Mutations in a nanobody designed against the UPF0125 protein MUS1_14960

The target is the UPF0125 protein MUS1_14960 from Gammaproteobacteria.

Target sequence, possibly one domain of the protein: MRIEVAYALPEKQKIVSLEVEEGCTVRDAVRRSNINVFFPDVDLETVKVGIFGKSVRNPEEQALKEGERIELYRELLVDPKQARANRAAKTAKD

Starting nanobody, numbered sequentially along the chain: EVQLVESGGGVVQPGGSLRLSCVASRIGYILRSVAWYRQTPGNQRDWLATILRSGRTYYADSVKGRFTVSRDNAKNTVYLQMNSLRPEDTALYYCRDQSYGYWGQGTLVTVSS

Predicted complex (target, then binder):
Amino acid sequence: MRIEVAYALPEKQKIVSLEVEEGCTVRDAVRRSNINVFFPDVDLETVKVGIFGKSVRNPEEQALKEGERIELYRELLVDPKQARANRAAKTAKD
Amino acid sequence: EVQLVESGGGVVQPGGSLRLSCVASRIGYILRSVAWYRQTPGNQRDWLATILRSGRTYYADSVKGRFTVSRDNAKNTVYLQMNSLRPEDTALYYCRDQSYGYWGQGTLVTVSS
């Protein structure tokens, strides 16, 4: 089956077409795309992904369907203190 | 380099069964998603089945109900159980790593009376 992996910046975009079998996962397709050749800052193992405007929650376990396009999301601002900071106050005592 | 290694092929009579195995050649390479294919002379490789690391499975309609893909993650091994074999199942059988596209060399299955 044919699928696409896409990434775009304001001045540069790339769509990579792949032929994959049924059961190919979203993350495996991203790995096989080698799209990081065109965008060296993309980490194929961790980049956030979506299909039809919806984030894919577990890309390692979501199988692709014929004609789907995986869209890589550009990382923007991240608040690193959120989920873990609340708990870590206990371990900060030395 | 990683290569996959298939084993378990052989000659069986129609209606017989075989179990194929697939392992990675490199120690420490963990199989994630693995797919099985077969090929007859003069034709393209046909997809048969895929198994995810979780054990979730997908099958081609042509083998559904007769073939079962499975895995033993402790042994880092994927299996294809083939039941009710027919002469048209005669082919070279391959496994393929889906994360990076590594192939095996193939194992021959011949179904003949």

All structures and binding effects described here are computed predictions, not measurements.

1. G101W is predicted to be damaging. The nanobody's Gly101, in CDR3, has no persistent contact with the target, and with tryptophan there the complex cannot be modelled reliably. No lost contact explains this, although a large ring in place of glycine may strain or crowd the loop. The starting sequence remains the working design.

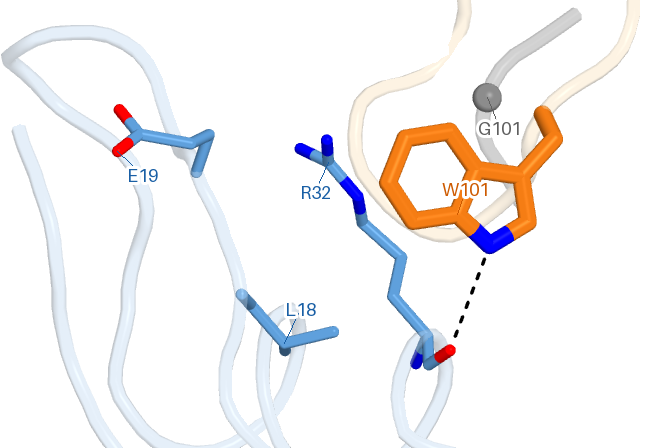
G101W near target Leu18, Glu19 and Arg32, with the old side chain in gray, the new one in orange and target residues in blue. In every panel, a dashed line is a polar contact in that particular model; the discussion ignores those that don't recur across predictions.

2. Together, T50V, Y59F and S99A are predicted to be harmful, and are not kept. In CDR2, Thr50 hydrogen-bonds to the backbone of target Glu22 and rests against Gly23, while Tyr59 only grazes Glu22. In CDR3, Ser99 hydrogen-bonds to target Asp28. Each mutation removes a hydroxyl, but the variant's placement is uncertain and no single loss can be blamed.

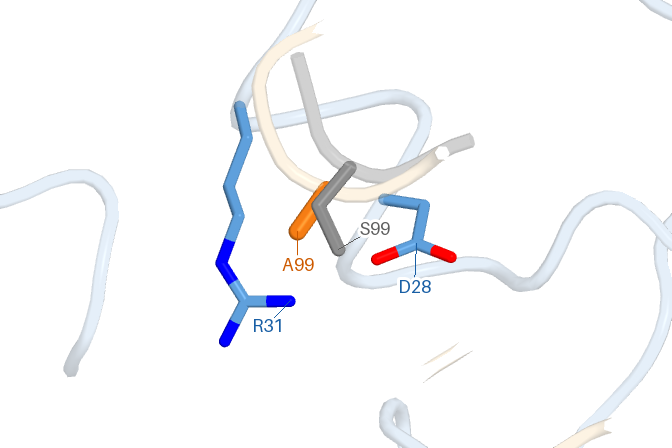
S99A beside target Asp28 and Arg31.

3. The combination of R32E, Y58F and Y100T is also predicted to be damaging. The nanobody's Arg32 (CDR1) lies against target Arg31 despite their shared charge. Its Tyr58 (CDR2) covers target Glu22, Gly23 and Ala63, and its Tyr100 (CDR3) touches Arg31 and hydrogen-bonds to Glu45. The variant has no dependable binding geometry, the three effects cannot be separated, and the working design is unchanged.

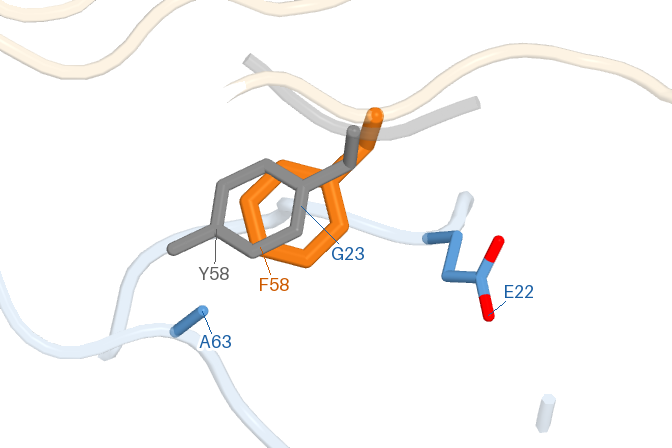
Y58F with target Glu22, Gly23 and Ala63.

4. Q98R is predicted to be severely harmful and is dropped. Gln98, in CDR3, lies against target Glu21 and hydrogen-bonds to it. Arginine might seem a natural partner for that acid, yet the variant finds no well-defined position on the target. The longer side chain may not fit, or may be repelled by the target's nearby Arg31 and Arg32.

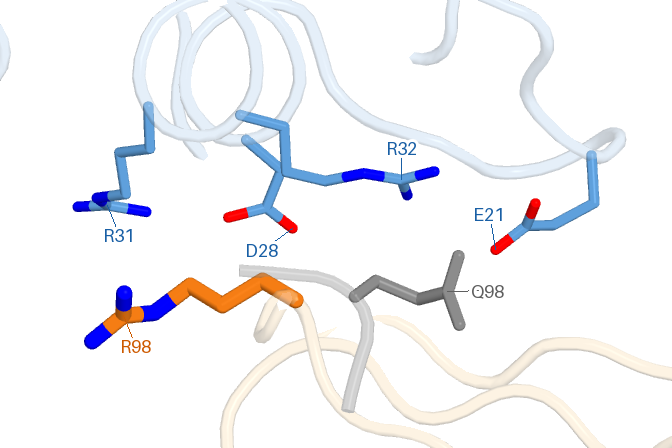
Q98R, laid onto the earlier design's pose, with target Glu21, Asp28, Arg31 and Arg32.

5. A variant carrying Y58L, S99T and Y100H is predicted to be highly damaging. It replaces the ring lying over target Glu22, Gly23 and Ala63, adds a methyl branch to the serine bonded to Asp28, and shortens the residue that reaches Glu45. No reliable complex emerges to show which change matters most, and none is retained.

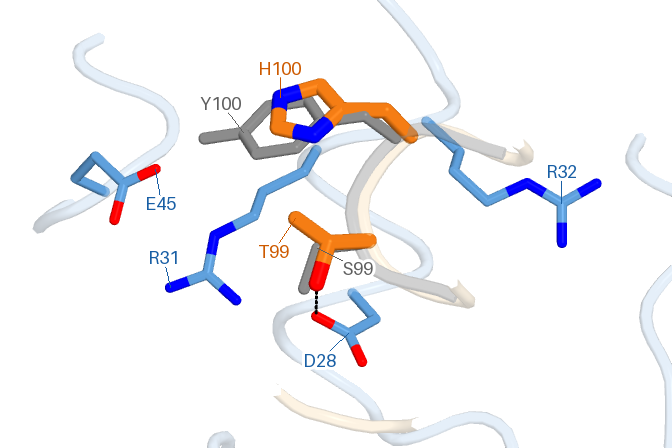
S99T and Y100H near target Asp28, Arg31, Arg32 and Glu45.

6. R53F, Q98P and Y100T are jointly predicted to be advantageous, and all three enter the working design. Phe53, in CDR2, only brushes target Glu61, as the arginine did. Pro98 gives up glutamine's hydrogen bond to Glu21 but sits against both Glu21 and Asp28. Thr100 loses tyrosine's contacts with Arg31 and Glu45, and just skims the target's Arg32. Elsewhere, the nanobody's Arg96 gains a salt bridge to Glu21, Ala35 comes into contact with the same glutamate, and Ser99 trades its hydrogen bond to Asp28 for simple packing. A reshaped CDR3 that better accommodates Glu21 could explain the gain, but no mutation can be credited individually.

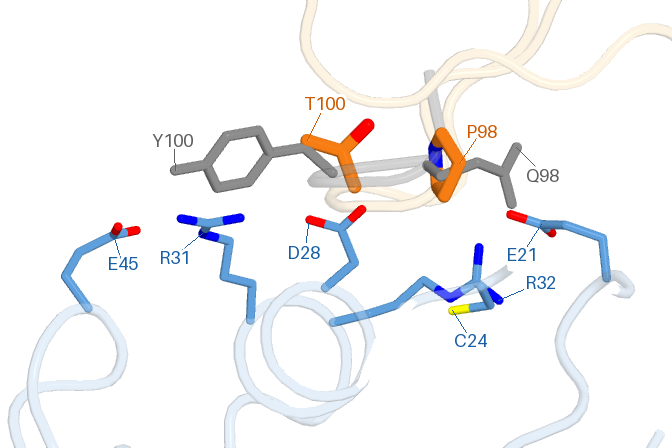
Q98P and Y100T with target Glu21, Cys24, Asp28, Arg31, Arg32 and Glu45.

7. R32D is predicted to be very harmful and is set aside. The nanobody's Arg32 is close to target Arg31, so an acid should in principle turn repulsion into attraction. Instead, the variant cannot be placed with any certainty. That one charge pair evidently does not explain the result, and the neighboring target acids Asp28 and Glu60 may disfavor a carboxylate.

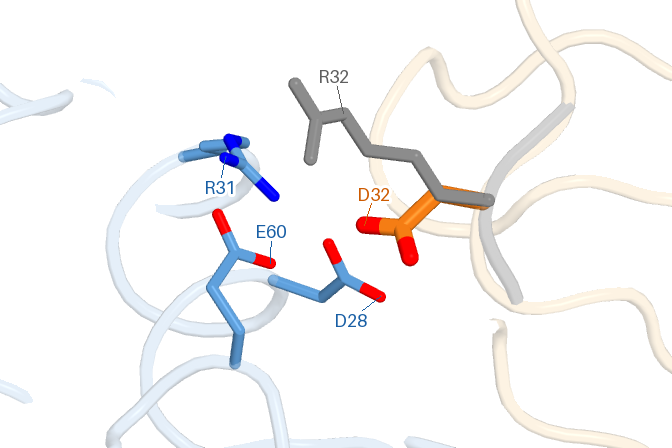
R32D, laid onto the earlier design's pose, near target Asp28, Arg31 and Glu60.

8. The conservative mutation T50S is predicted to be damaging, so Thr50 stays. Serine preserves the hydrogen bond to the backbone of target Glu22 but loses the contact with Gly23. This suggests that threonine's methyl group contributes in its own right, filling space against a target residue that has no side chain.

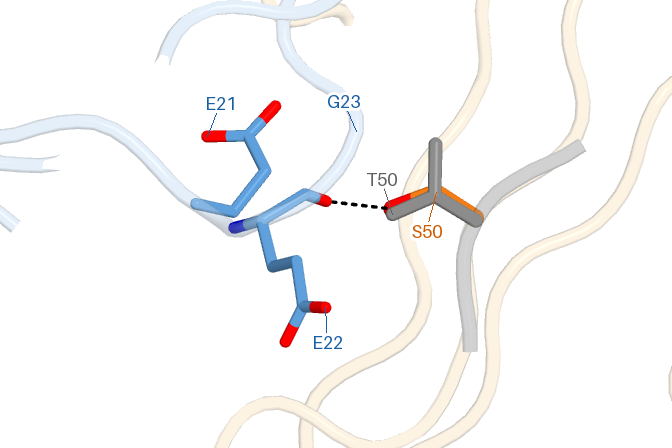
T50S beside target Glu21, Glu22 and Gly23.

9. S99L is predicted to be strongly damaging and is not carried forward. The nanobody's Ser99 lies against Asp28 and Arg31 in a target helix, and the leucine variant has no trustworthy bound arrangement. The loop probably approaches this charged surface too closely to admit a bulky hydrophobic side chain.

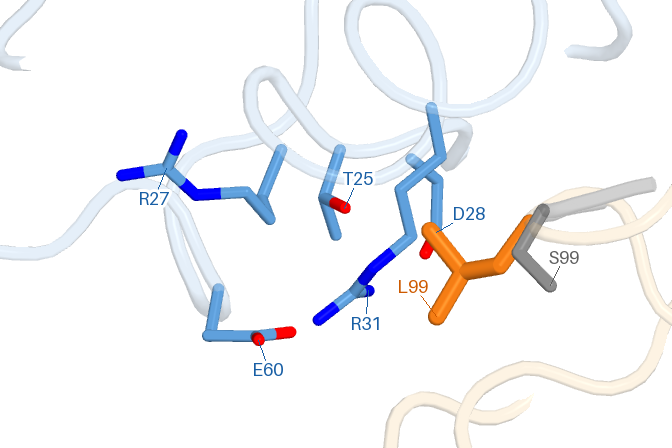
S99L, laid onto the earlier design's pose, with target Thr25, Arg27, Asp28, Arg31 and Glu60.

10. S33L is likewise predicted to be severely harmful, and the serine is retained. Ser33, in CDR1, hydrogen-bonds to target Asp28 in the starting design but now only grazes Thr25 and Asp28. With leucine, the placement of the nanobody becomes doubtful. Since there is little contact to lose, lack of room is the likelier cause.

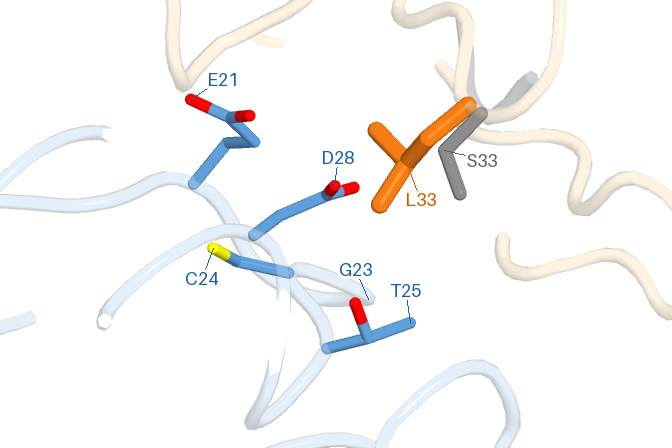
S33L, laid onto the earlier design's pose, near target Glu21, Gly23, Cys24, Thr25 and Asp28.

11. On its own, Y58F is predicted to be helpful, and it joins the working design. Phenylalanine lies against target Gly23 and Ala63 just as tyrosine does, so the contacts do not explain the gain. The ring appears sufficient for this small, flat patch, and shedding a hydroxyl with no target partner may ease burial. The same mutation is part of variant 3, which shows how a combination can hide a useful change.

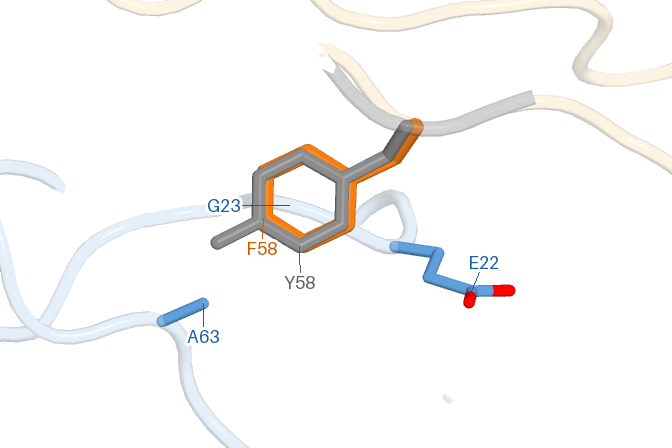
Y58F against target Glu22, Gly23 and Ala63.

12. S54A is predicted to be tolerated, with essentially no change. Ser54, in CDR2, hydrogen-bonds to target Glu61 through its side chain, whereas Ala54 does so through its backbone. The glutamate thus keeps a partner, which probably makes the hydroxyl dispensable. With nothing gained, the working design keeps serine.

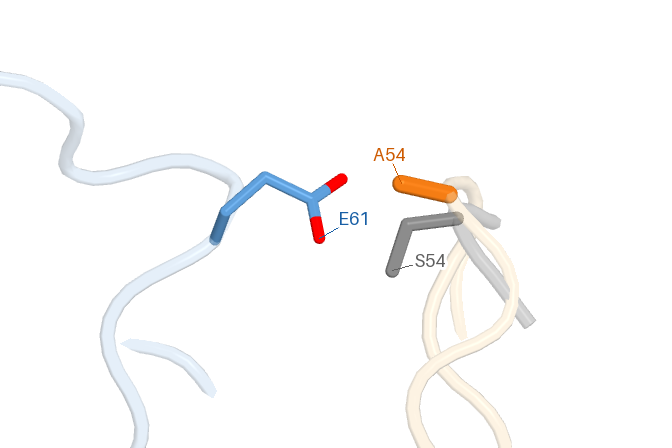
S54A next to target Glu61.

13. R32H is predicted to be harmful and is not adopted. In the current working design, the nanobody's Arg32 forms a salt bridge with target Glu45 while remaining close to Arg31. Histidine, shorter and mostly neutral, makes no lasting contact with the target. The salt bridge seems to be worth more than the neighboring positive charge costs.

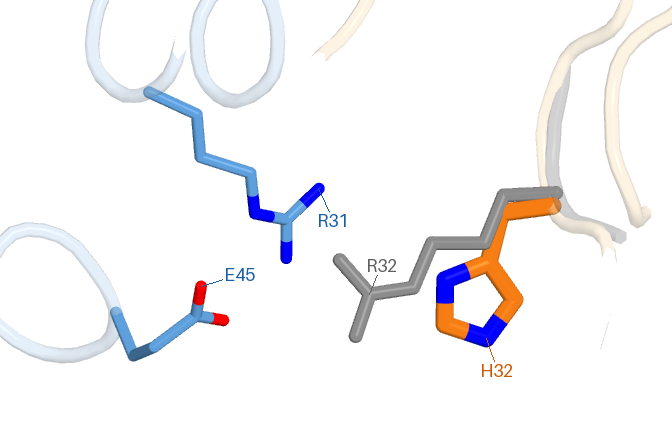
R32H with target Arg31 and Glu45.

14. S99G is predicted to be advantageous and becomes part of the working design. Glycine gives up serine's contacts with target Asp28 and Arg31 but keeps the backbone-to-backbone hydrogen bond with target Arg32. The nanobody's Ser54 gains a backbone hydrogen bond to Glu61, although its Asp97 now approaches the similarly charged Asp28. Removing the side chain may let CDR3 settle more comfortably against the helix, in keeping with the poor result for leucine.

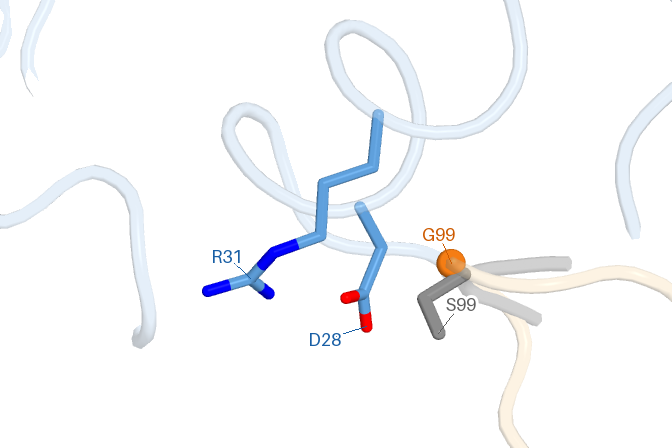
S99G beside target Asp28 and Arg31.

15. Combining R32S, P98H and G99S is predicted to be highly damaging, and all three are discarded. The variant removes the arginine that pairs with target Glu45, replaces the proline seated on Glu21 and Asp28, and restores a side chain at position 99. Both CDR3 changes affect residues whose backbones bond to target Arg32. The resulting complex is too uncertain to apportion the loss.

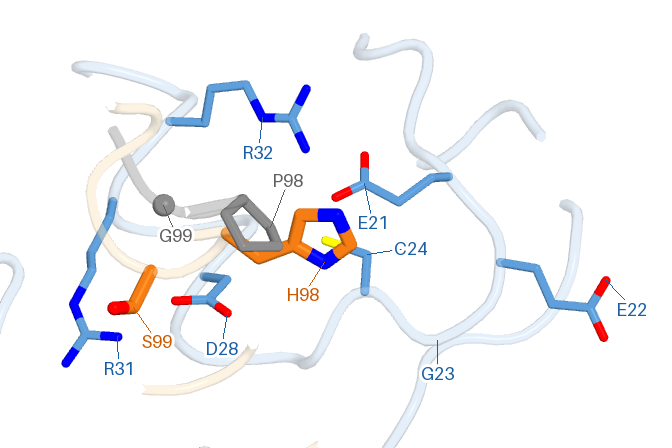
P98H and G99S, laid onto the earlier design's pose, with target Glu21, Gly23, Asp28, Arg31 and Arg32 among the residues drawn.

16. R32Y is predicted to be very harmful, leaving the working design as it is. The nanobody's Arg32 lies along target Arg31 and pairs with Glu45, whereas tyrosine holds no consistent contact. The backbone hydrogen bond from Ser54 to target Glu61 also disappears. Together with the aspartate and histidine results, this suggests that the position needs arginine's reach and positive charge, and that bulk is no substitute.

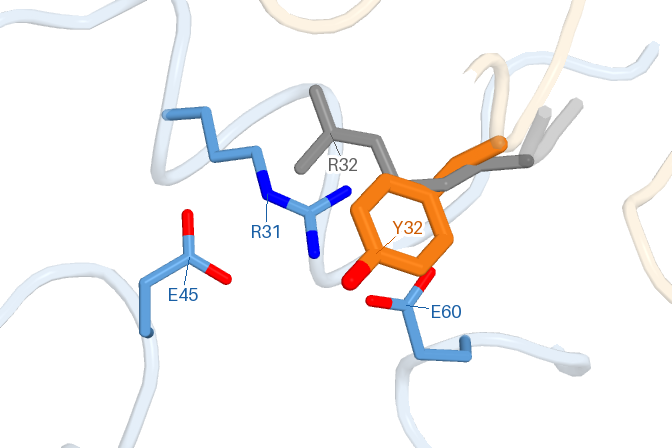
R32Y near target Arg31, Glu45 and Glu60.

17. For T50L, the effect is predicted to be severely damaging, and threonine is kept. Leucine cannot reproduce the side-chain hydrogen bond to the backbone of target Glu22, and it brings more bulk to the close contact with Gly23. No convincing complex is obtained. Since serine also falls short, the site appears to favor both threonine's hydroxyl and its size.

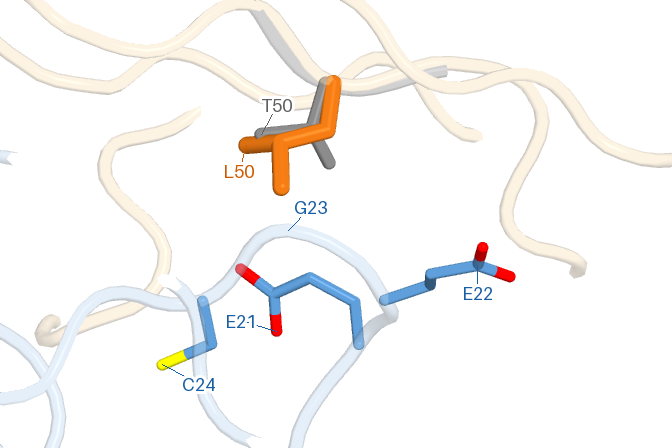
T50L, laid onto the earlier design's pose, with target Glu21, Glu22, Gly23 and Cys24.

18. L52Y is predicted to be strongly harmful and is not retained. Leu52, in CDR2, nestles against target Thr25 and Glu61, while the tyrosine variant has no clearly defined binding mode. A longer, rigid ring probably fits poorly between these two target loops, even though its hydroxyl could in principle bond to either residue.

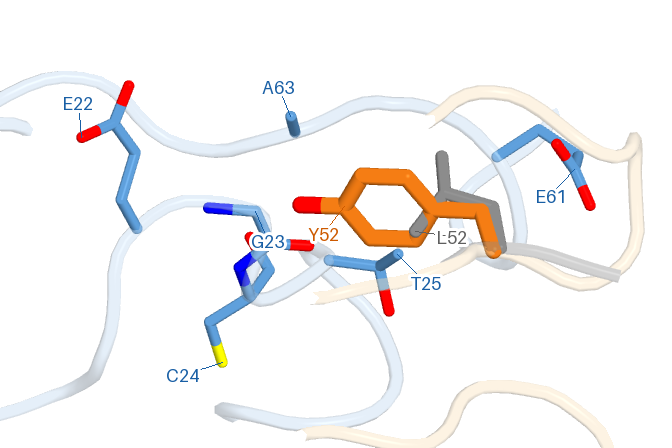
L52Y, laid onto the earlier design's pose, among target Glu22, Gly23, Cys24, Thr25, Glu61 and Ala63.

19. T50I, L52I and S54L together are predicted to be highly damaging, and the working design stands. They remove the hydroxyls bonded to the Glu22 backbone and to Glu61 of the target, and move the branch point of the side chain touching Thr25 and Glu61. The variant cannot be positioned reliably. This more hydrophobic CDR2 may fit the polar surface poorly, but the individual effects are unresolved.

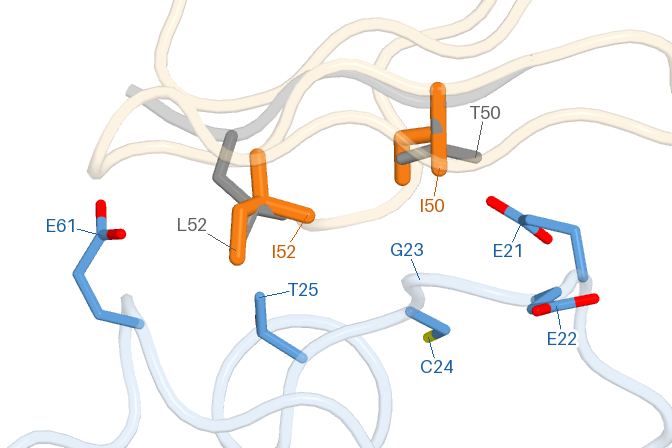
T50I and L52I, laid onto the earlier design's pose, with target Glu21, Glu22, Gly23, Cys24, Thr25 and Glu61.

The best design overall is variant 14, which carries R53F, Y58F, Q98P, S99G and Y100T. It is predicted to bind far better than the starting nanobody, and its interface is modelled with confidence.

Final sequence: EVQLVESGGGVVQPGGSLRLSCVASRIGYILRSVAWYRQTPGNQRDWLATILFSGRTFYADSVKGRFTVSRDNAKNTVYLQMNSLRPEDTALYYCRDPGTGYWGQGTLVTVSS

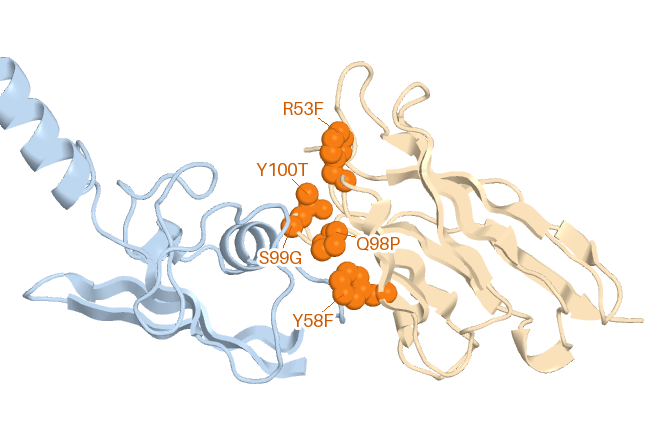
The final complex, with the target in pale blue, the nanobody in pale orange and the side chains that differ from the start as orange spheres.

The predictions favor a binder that fits closely around the target loop from Glu21 to Thr25 and the helix that follows it. Target Glu21 is surrounded by a salt bridge from the nanobody's Arg96, a hydrogen bond from framework Tyr37, and contacts from Ala35, Trp47 and Pro98, although of these only position 98 is varied here. In CDR2, the preferred residues are threonine at 50, for the target's Glu22 backbone and Gly23, leucine at 52, for Thr25 and Glu61, and phenylalanine at 58, over Glu22, Gly23 and Ala63. Serine and alanine serve about equally at 54, where the backbone can bond to Glu61.

Against the helix, the predictions favor a compact Pro98 and Gly99, whose backbones hydrogen-bond to target Arg32. They also favor keeping the nanobody's own Arg32, which reaches Glu45, despite its proximity to target Arg31. Phe53 and Thr100 make little contact, and their individual value is unknown. The changes to avoid are bulkier side chains at nanobody positions 33, 50, 52, 99 and 101, trimming Thr50 to serine, and charges chosen for a single neighbor, such as aspartate at 32 or arginine at 98, on a surface where acids and bases lie side by side.